# Molecular recognition of a Pseudomonas CdiI immunity protein by a minibinder

The target was a CdiI immunity protein domain-containing protein from Pseudomonas.

Target sequence: MSTKFPELHDFFGAYFHQDWTVEHDAAEQVIDAFLVESDPEDLALVRHELDLLLEQRKGEMELREYLLRELSCYYCYWNEWESGDIWLRHIAKKLDNGI

Starting sequence of the 84-residue minibinder: NIILKILIRITLLQMGKVRRELYKLGGKIRHTIIALANGTGGSPDELNKKYKEYKKEFKKYAAIFQFLENKKEYLTIQYIKASQ

Predicted structure:
């Protein structure tokens, strides 16, 4: 379990877990469920760590592996998004609108 | 076998809910440890009581998750057998 981004790990592991498609038909619904179910303090912590991750400017293939291996994200975003950077910035924008 | 398929789906849904509780409790434990280390968030006695309570709840949900994981495995084996 990664200690560098524990709040992101909790978000991705809890919501984009191995069997997440049993619970939701689309990744957007998963993000919406997180927004509805979480306190503002937790959302702010995730939002902050998202900035820190994006500031690292990981290359696309490194980011794919990092999201799965270090952050337990089982969503294959590259089937729907041009890059992980773009998808993560989308999440950040949704968090800004919901905070 | 449709009944087995339905039971597997229900088990997976239950596992998702328990998984989120485990992550929530893990976060509370982490935040309590940080508060104790920083001398913030209340008296050390109150924080230690919360820590012990969160650890107890975490162990409870971890046992529930393990039970559900074993149940899913059993049902999956039965489903495969029924499909042969």
């Amino acid at each position: 379990m990664s200690t560098k981004f524990p709040e992101l790990h909790d978000f991705f592991g809890a919501y984009f877990h191995q069997d997440w498609t049993v619970e939701h038909d689309a990744a957007e619904q998963v993000i919406d469920a997180f927004l509805v179910e979480s306190d503002p303090e937790d959302l702010a912590l995730v939002r902050h760590e998202l900035d820190l991750l994006l500031e690292q400017r990981k290359g696309e293939m490194e980011l794919r592996e990092y999201l799965l291996r270090e952050l337990s994200c089982y969503y294959c975003y590259w089937n729907e998004w041009e890059s992980g950077d773009i998808w993560l910035r989308h999440i950040a924008k949704k968090l800004d609108n919901g905070i | 076998n449709i009944i087995l398929k339905i039971l597997i789906r229900i088990t997976l849904l239950q596992m998702g809910k328990v998984r989120r509780e485990l992550y929530k409790l893990g976060g509370k434990i982490r935040h309590t440890i940080i508060a104790l280390a920083n001398g913030t968030g209340g008296s050390p006695d109150e924080l230690n009581k919360k820590y012990k309570e969160y650890k107890k709840e975490f162990k409870k949900y971890a046992a529930i998750f393990q039970f559900l994981e074993n149940k899913k495995e059993y049902l999956t084996i039965q489903y495969i057998k029924a499909s042969q």

All structures and changes in binding described here were computed, not measured, and reflect how a predictive model judged each mutant's interface.

## The middle and C-terminal end of the first helix

The first mutant carried R20N, and its predicted affinity sank far below that of the starting design. Arg20, in the binder's first helix, had rested against the target's Ala14 and Tyr15, hydrogen bonded to the backbone of Ala14 and formed a salt bridge with Glu23. With asparagine there, the binder could not be placed reliably on the target. The short, neutral amide presumably lacked the reach and charge to stand in for arginine, and Arg20 was retained.

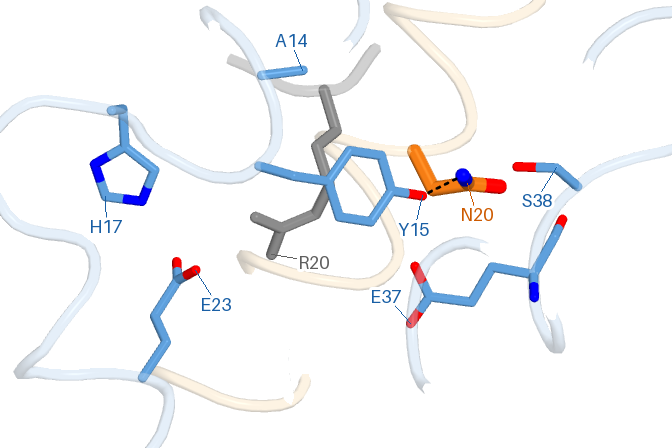
The R20N site, with the old side chain in gray, the new one in orange and target residues, including Ala14, Tyr15 and Glu23, in blue. In every panel, a dashed line is a polar contact in that particular model; the discussion ignores those that don't recur across predictions.

With L36I, predicted binding moved upward. Position 36 lay farther along the binder's first helix, where neither leucine nor isoleucine made a lasting contact with the target, so the contacts did not explain the gain. This mutant became the best design so far, and Ile36 was carried forward.

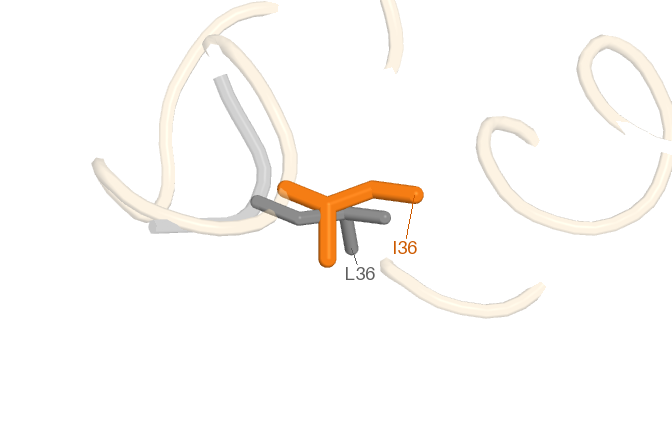
The L36I site, with no target residue near enough to be drawn.

Given H31R, the binder's modelled binding dropped. Its His31 had made a hydrogen bond to the target's Glu7. Arginine reached a different acidic patch, forming salt bridges with the target's Asp39, Glu41 and Asp42 and lying against Glu41. Exposed charge pairs often repay little of the cost of shedding water and ordering a long side chain, which may be why they did not make up for the histidine's bond. The change was dropped.

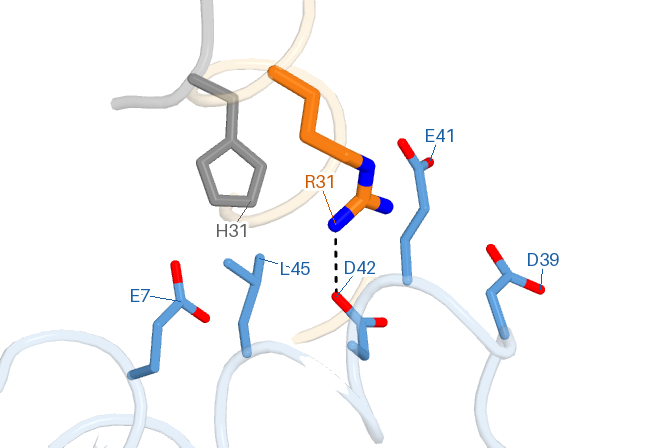
H31R with the target's Glu7, Asp39, Glu41, Asp42 and Leu45.

Following R30H, the binder was expected to hold the target far less tightly. The binder's Arg30 had leaned on the target's Pro6 while pairing its charge with Glu7 and Asp10, whereas the histidine mutant had no dependable bound arrangement. Histidine is shorter and mostly uncharged at neutral pH, so it was probably a poor partner for these neighbouring carboxylates. Arg30 stayed.

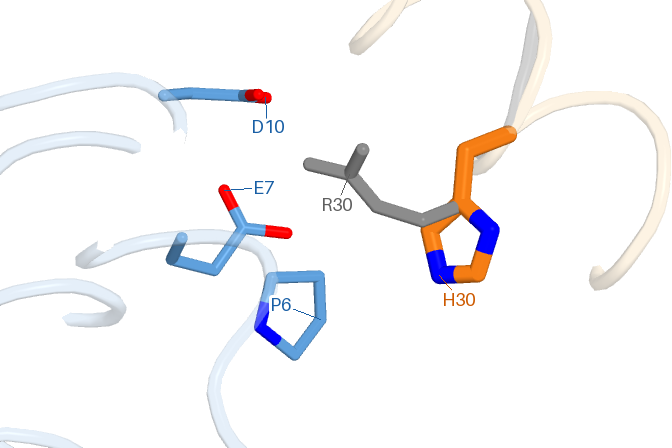
R30H laid onto the earlier design's pose, beside the target's Pro6, Glu7 and Asp10.

## The helix face opposite the target's Ala14, His17 and Val22

K17M seemed neutral for binding in the prediction. Lys17, in the binder's first helix, had only grazed the target's Glu23, and methionine did the same. Although an acidic residue was nearby, the lysine's positive charge apparently contributed little. The change was not adopted.

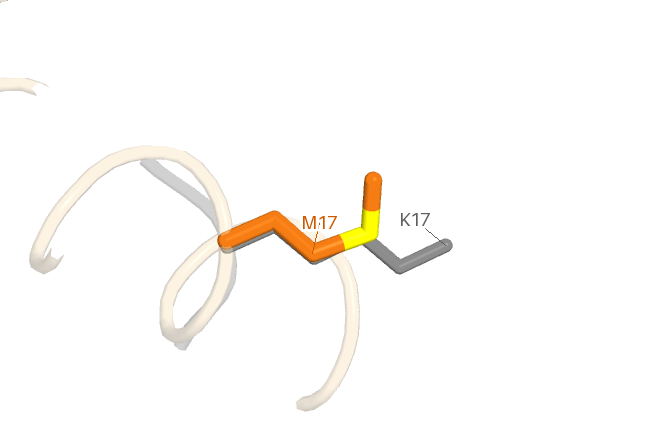
The K17M site, shown without target residues because none lay close enough.

The R19H mutant was predicted to come out behind the best design so far. The binder's Arg19 had lain against His17, in a loop of the target. Histidine instead touched the target's Ala14 and hydrogen bonded to the backbone of Gly13. The result suggested that the long arginine's contact with the loop was worth more than a new bond to the adjoining helix, and Arg19 was kept.

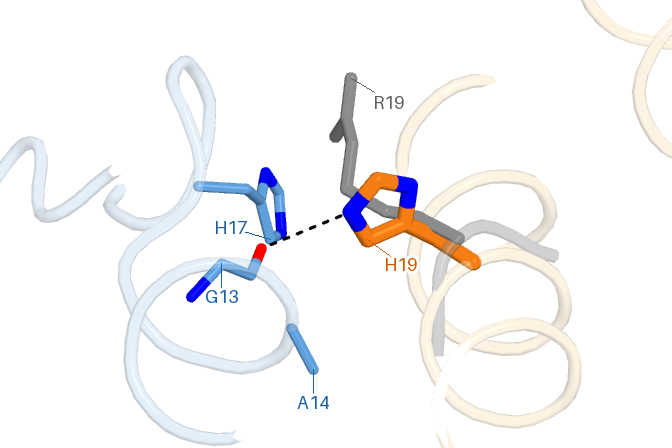
R19H with the target's Gly13, Ala14 and His17.

The computed affinity of the R20Y mutant fell far below that of the best design so far. In that design, the binder's Arg20 still met the target's Ala14 and Tyr15 and paired with Glu23. Tyrosine lost the salt bridge and lay among the target's Asp10, Phe11, Ala14, Tyr15, Phe34 and Asp42, with the binder docked differently. Its wider contacts thus belonged to another arrangement and were no simple addition to the original interface. Like asparagine, it pointed to a need for positive charge here, and it was set aside.

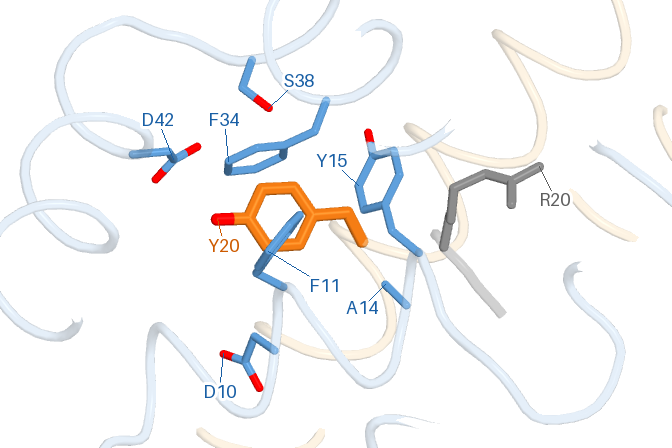
R20Y among target residues including Asp10, Phe11, Ala14, Tyr15, Phe34 and Asp42.

For R9Q, the direction of predicted binding was steeply downward. Arg9, near the start of the binder's first helix, had packed against the target's Val22, which glutamine scarcely reached. Arginine offers a stretch of nonpolar carbon as well as a charge, and the shorter glutamine probably left the valine poorly covered. The change was discarded.

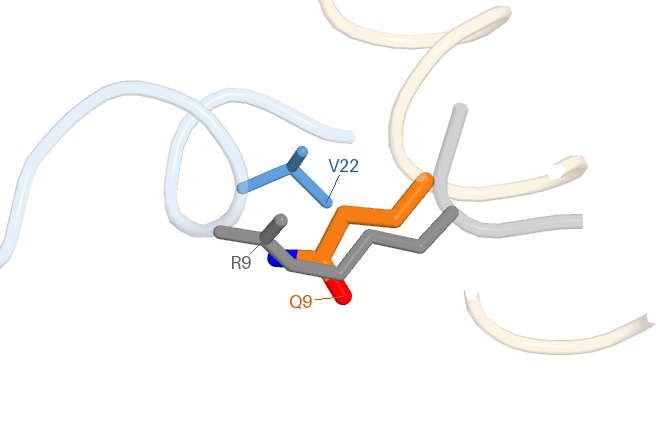
R9Q beside the target's Val22.

Modelled binding also declined with L12R. The binder's Leu12, about a turn farther along, had contacted the target's Asp19 and Val22. Arginine kept a contact with Val22 and formed a salt bridge with Asp19. Despite the matching charges, a compact hydrophobic side chain seemed to suit this spot better, perhaps because a charged group was costly to shelter beside the valine. Leu12 remained.

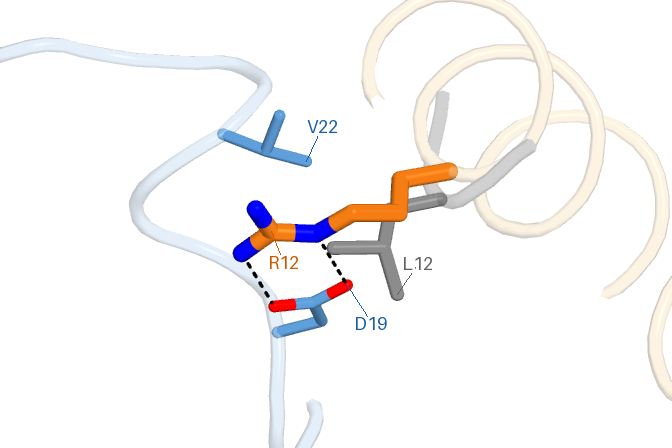
L12R with the target's Asp19 and Val22.

After G16L, the binder was predicted to bind much more weakly. Its Gly16 had made only glancing contact with the target's His17 and Glu23, whereas leucine pressed against His17, Val22 and Glu23. Meanwhile the binder's Arg19 left His17 and hydrogen bonded to the backbone of the target's Gly13, much as histidine had done in R19H. The space over the glycine may have been needed for the helix to sit close and for Arg19 to meet the loop. Glycine was retained.

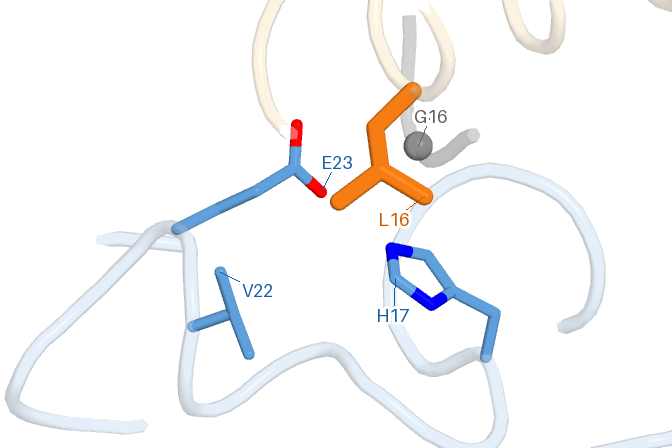
G16L with the target's His17, Val22 and Glu23.

## The second helix

K59I appeared to help binding in the model. Position 59 sat in the binder's second helix, and neither lysine nor isoleucine had a persistent partner on the target. Replacing a charged residue with a hydrophobic one might have altered the binder's own packing, but the interface contacts offered no explanation. The mutant, carrying both L36I and K59I, became the best design so far.

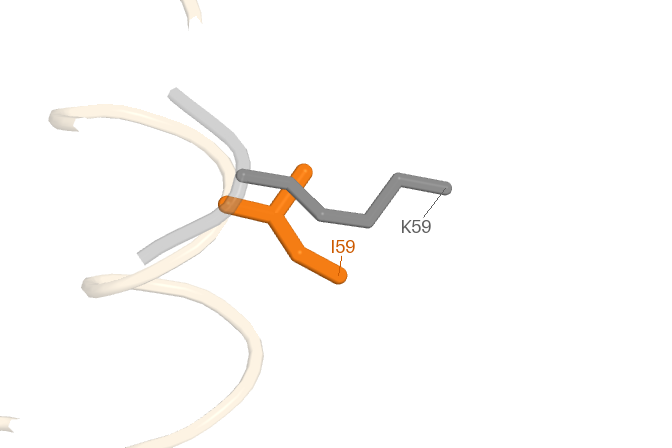
The K59I site, with no target residue within drawing distance.

## Nonpolar and charged positions along the first helix

The L12M mutant was expected to fall far behind this new best design. Methionine touched the target's Asp19 and Val22, just as leucine had. Elsewhere, the binder's Arg20 gained a salt bridge with the target's Glu37, and the binder's Tyr23 lost contact with the target's His9. These differences did not readily account for so large a loss. Together with L12R, the result suggested that branched leucine fitted better than a longer, more flexible chain, and the change was not kept.

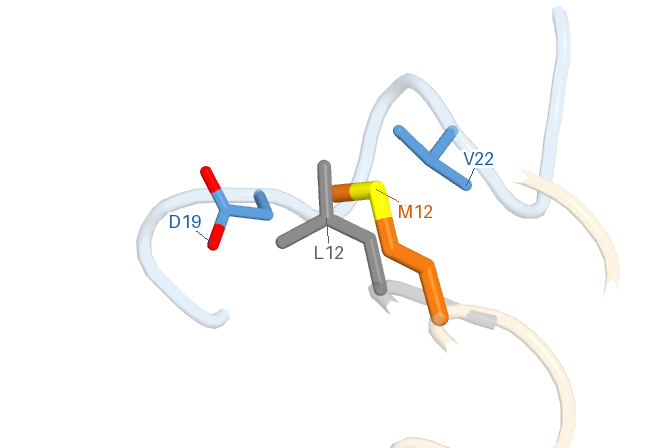
L12M beside the target's Asp19 and Val22.

The predicted affinity of the R20K mutant stayed about level with the best design so far. Lysine preserved the contact with the target's Tyr15, gave up Ala14 and formed its salt bridge with Glu37 instead of Glu23. The binder's Arg19 picked up a contact with the target's Ala14. Set against asparagine and tyrosine, lysine implied that position 20 needed a long, positive side chain but could use either glutamate as its partner. With nothing gained, Arg20 stayed.

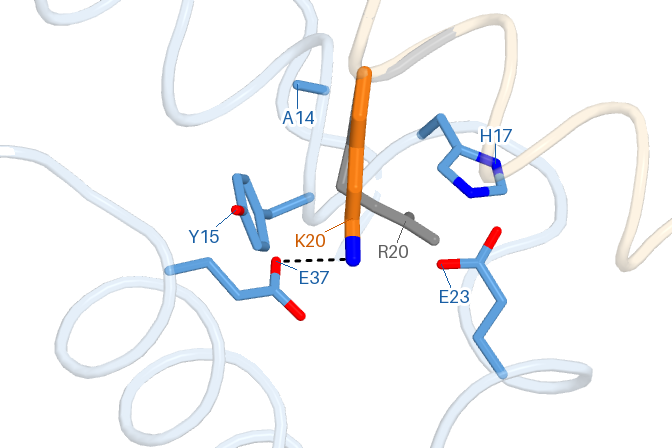
R20K with the target's Ala14, Tyr15, His17, Glu23 and Glu37.

R30M sent computed binding sharply downward. Where the binder's Arg30 had engaged the target's Pro6, Glu7 and Asp10, methionine yielded no trustworthy model of the complex. Because methionine has much of arginine's length but none of its charge, a long side chain alone appeared insufficient at this acidic patch. The change was rejected.

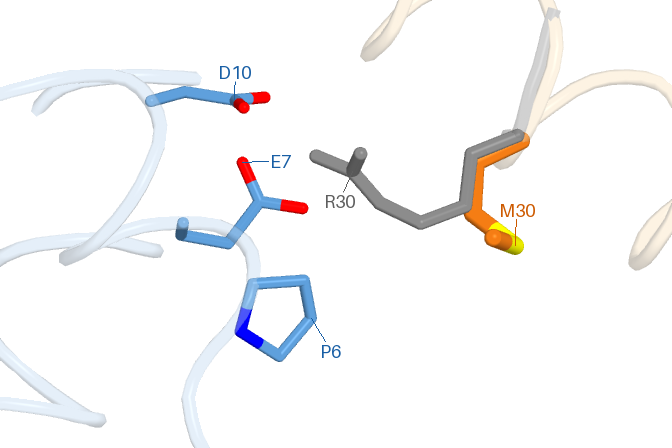
R30M superimposed on the earlier design's pose, with the target's Pro6, Glu7 and Asp10.

Given G16I, predicted binding weakened. Like leucine, isoleucine lay against the target's His17, Val22 and Glu23, where glycine had made little contact, and the binder's Arg19 again lost His17. The binder's Arg9 also lost a hydrogen bond to the backbone of the target's Val22, and the binder's Leu13 parted from Glu23. A new contact between the binder's His31 and the target's Leu45 did not offset the decline. Both bulky replacements seemed to gain their contacts at their neighbours' expense, and Gly16 was kept.

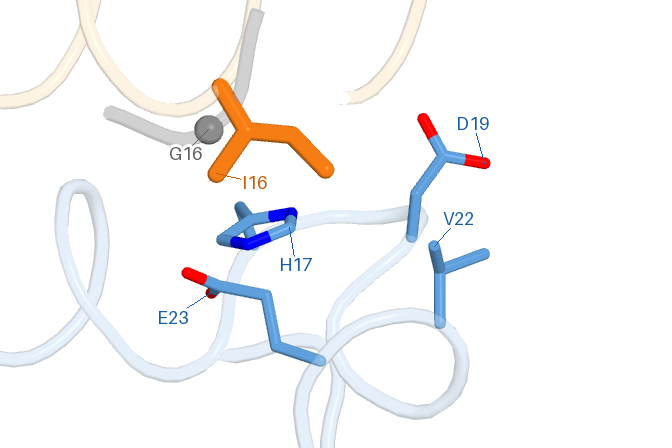
G16I with the target's His17, Asp19, Val22 and Glu23.

## The ends and flank of the interface

Following I36L, the binder was expected to bind about as tightly as the best design so far. This change restored the binder's original leucine, and again neither residue held a steady contact with the target. The earlier advantage of isoleucine was thus not evident once Ile59 was present, so it may have depended on the rest of the sequence or reflected variation between predictions. Ile36 remained in place.

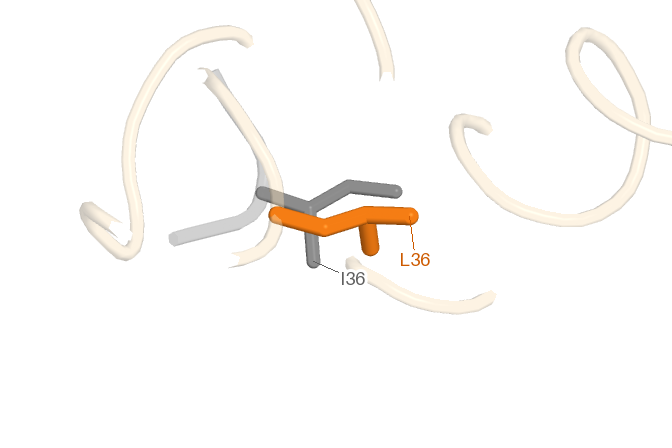
The I36L site, where no target residue was close enough to show.

R9Y looked neutral for predicted binding. The binder's Arg9 had both covered the target's Val22 and hydrogen bonded to its backbone, and tyrosine kept only the packing. Since glutamine had largely lost that packing and fared much worse, covering the valine appeared to matter more than the charge or the hydrogen bond. The aromatic ring brought no advantage, however, and was not carried forward.

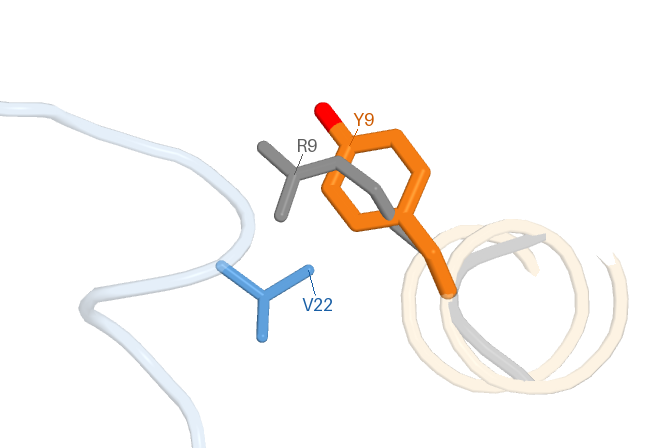
R9Y next to the target's Val22.

The R30V mutant was predicted to trail the best design so far by a wide margin. In place of arginine's contacts with the target's Pro6, Glu7 and Asp10, valine touched only Met1, and the binder shifted. Its Arg19 and Arg20 gained salt bridges with the target's Glu23 and Glu37, respectively, and its Lys24 hydrogen bonded to the target's Tyr15. However, the binder's Leu12 lost the target's Asp19 and Val22, and the binder's Leu13 also left Val22. Taken with histidine and methionine, valine suggested that the charge pairs of Arg30 held the whole helix in register. Arginine was retained.

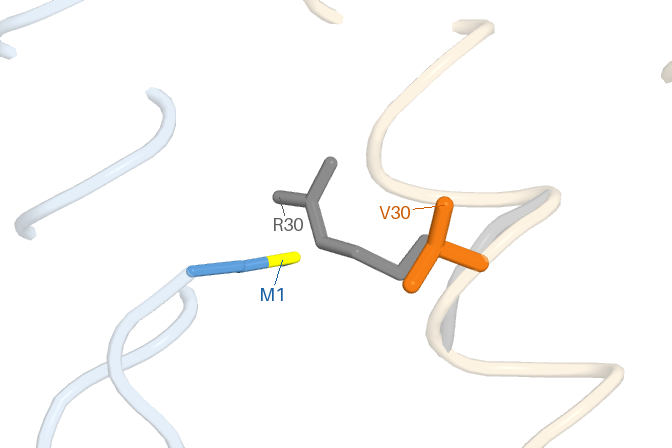
R30V and the target's Met1, with the old binder laid onto the new pose.

The modelled affinity of the K17F mutant remained roughly level with the best design so far. Phenylalanine, like lysine and methionine, merely brushed the target's Glu23. Charged, aliphatic and aromatic residues had all fared alike at this binder position, probably because it lay at the margin of the interface. The change was not adopted.

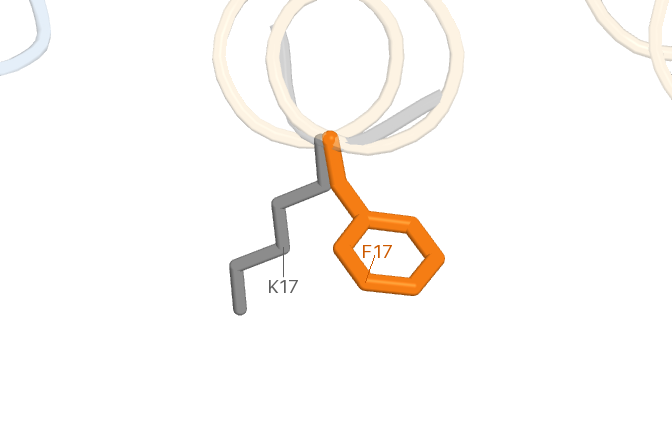
The K17F site, with no target residue near enough to appear.

## What the target wanted from a binder

The best design overall carried L36I and K59I and was predicted to bind far better than the start, with a confidently modelled interface. Neither changed residue made steady contact with the target, so the source of the gain remained unexplained, and the reversal at position 36 left the contribution of Ile36 in doubt.

Final sequence: NIILKILIRITLLQMGKVRRELYKLGGKIRHTIIAIANGTGGSPDELNKKYKEYKKEFIKYAAIFQFLENKKEYLTIQYIKASQ

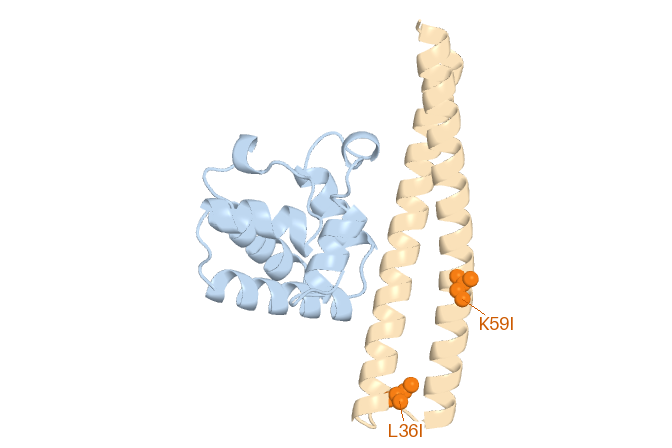
The whole final complex, with the target in pale blue, the binder in pale orange and the side chains changed by L36I and K59I as orange spheres.

The predictions favored an interface carried by the binder's first helix, with long, positive side chains facing the target's acidic patches. Binder position 30 called for arginine against the target's Glu7 and Asp10. Position 20 accepted arginine or lysine, lying against the target's Tyr15 and pairing with Glu23 or Glu37. The binder's Arg19 was preferred opposite the target's His17, and the binder's His31 opposite Glu7. Around the target's Val22, the predictions favored packing from leucine at binder position 12 and a large residue, arginine or tyrosine, at position 9, with glycine leaving room at position 16. The binder's Leu13 and Tyr23 also lined the interface but were never varied, while position 17 tolerated each residue tried.

The changes to avoid, according to the predictions, were removing the charge at binder position 20 or 30, shortening position 9 or 19, adding bulk at position 16 and exchanging Leu12 for a longer, flexible chain. New salt bridges from position 12 or 31 did not improve predicted binding, and a new contact was best judged against the ones it displaced.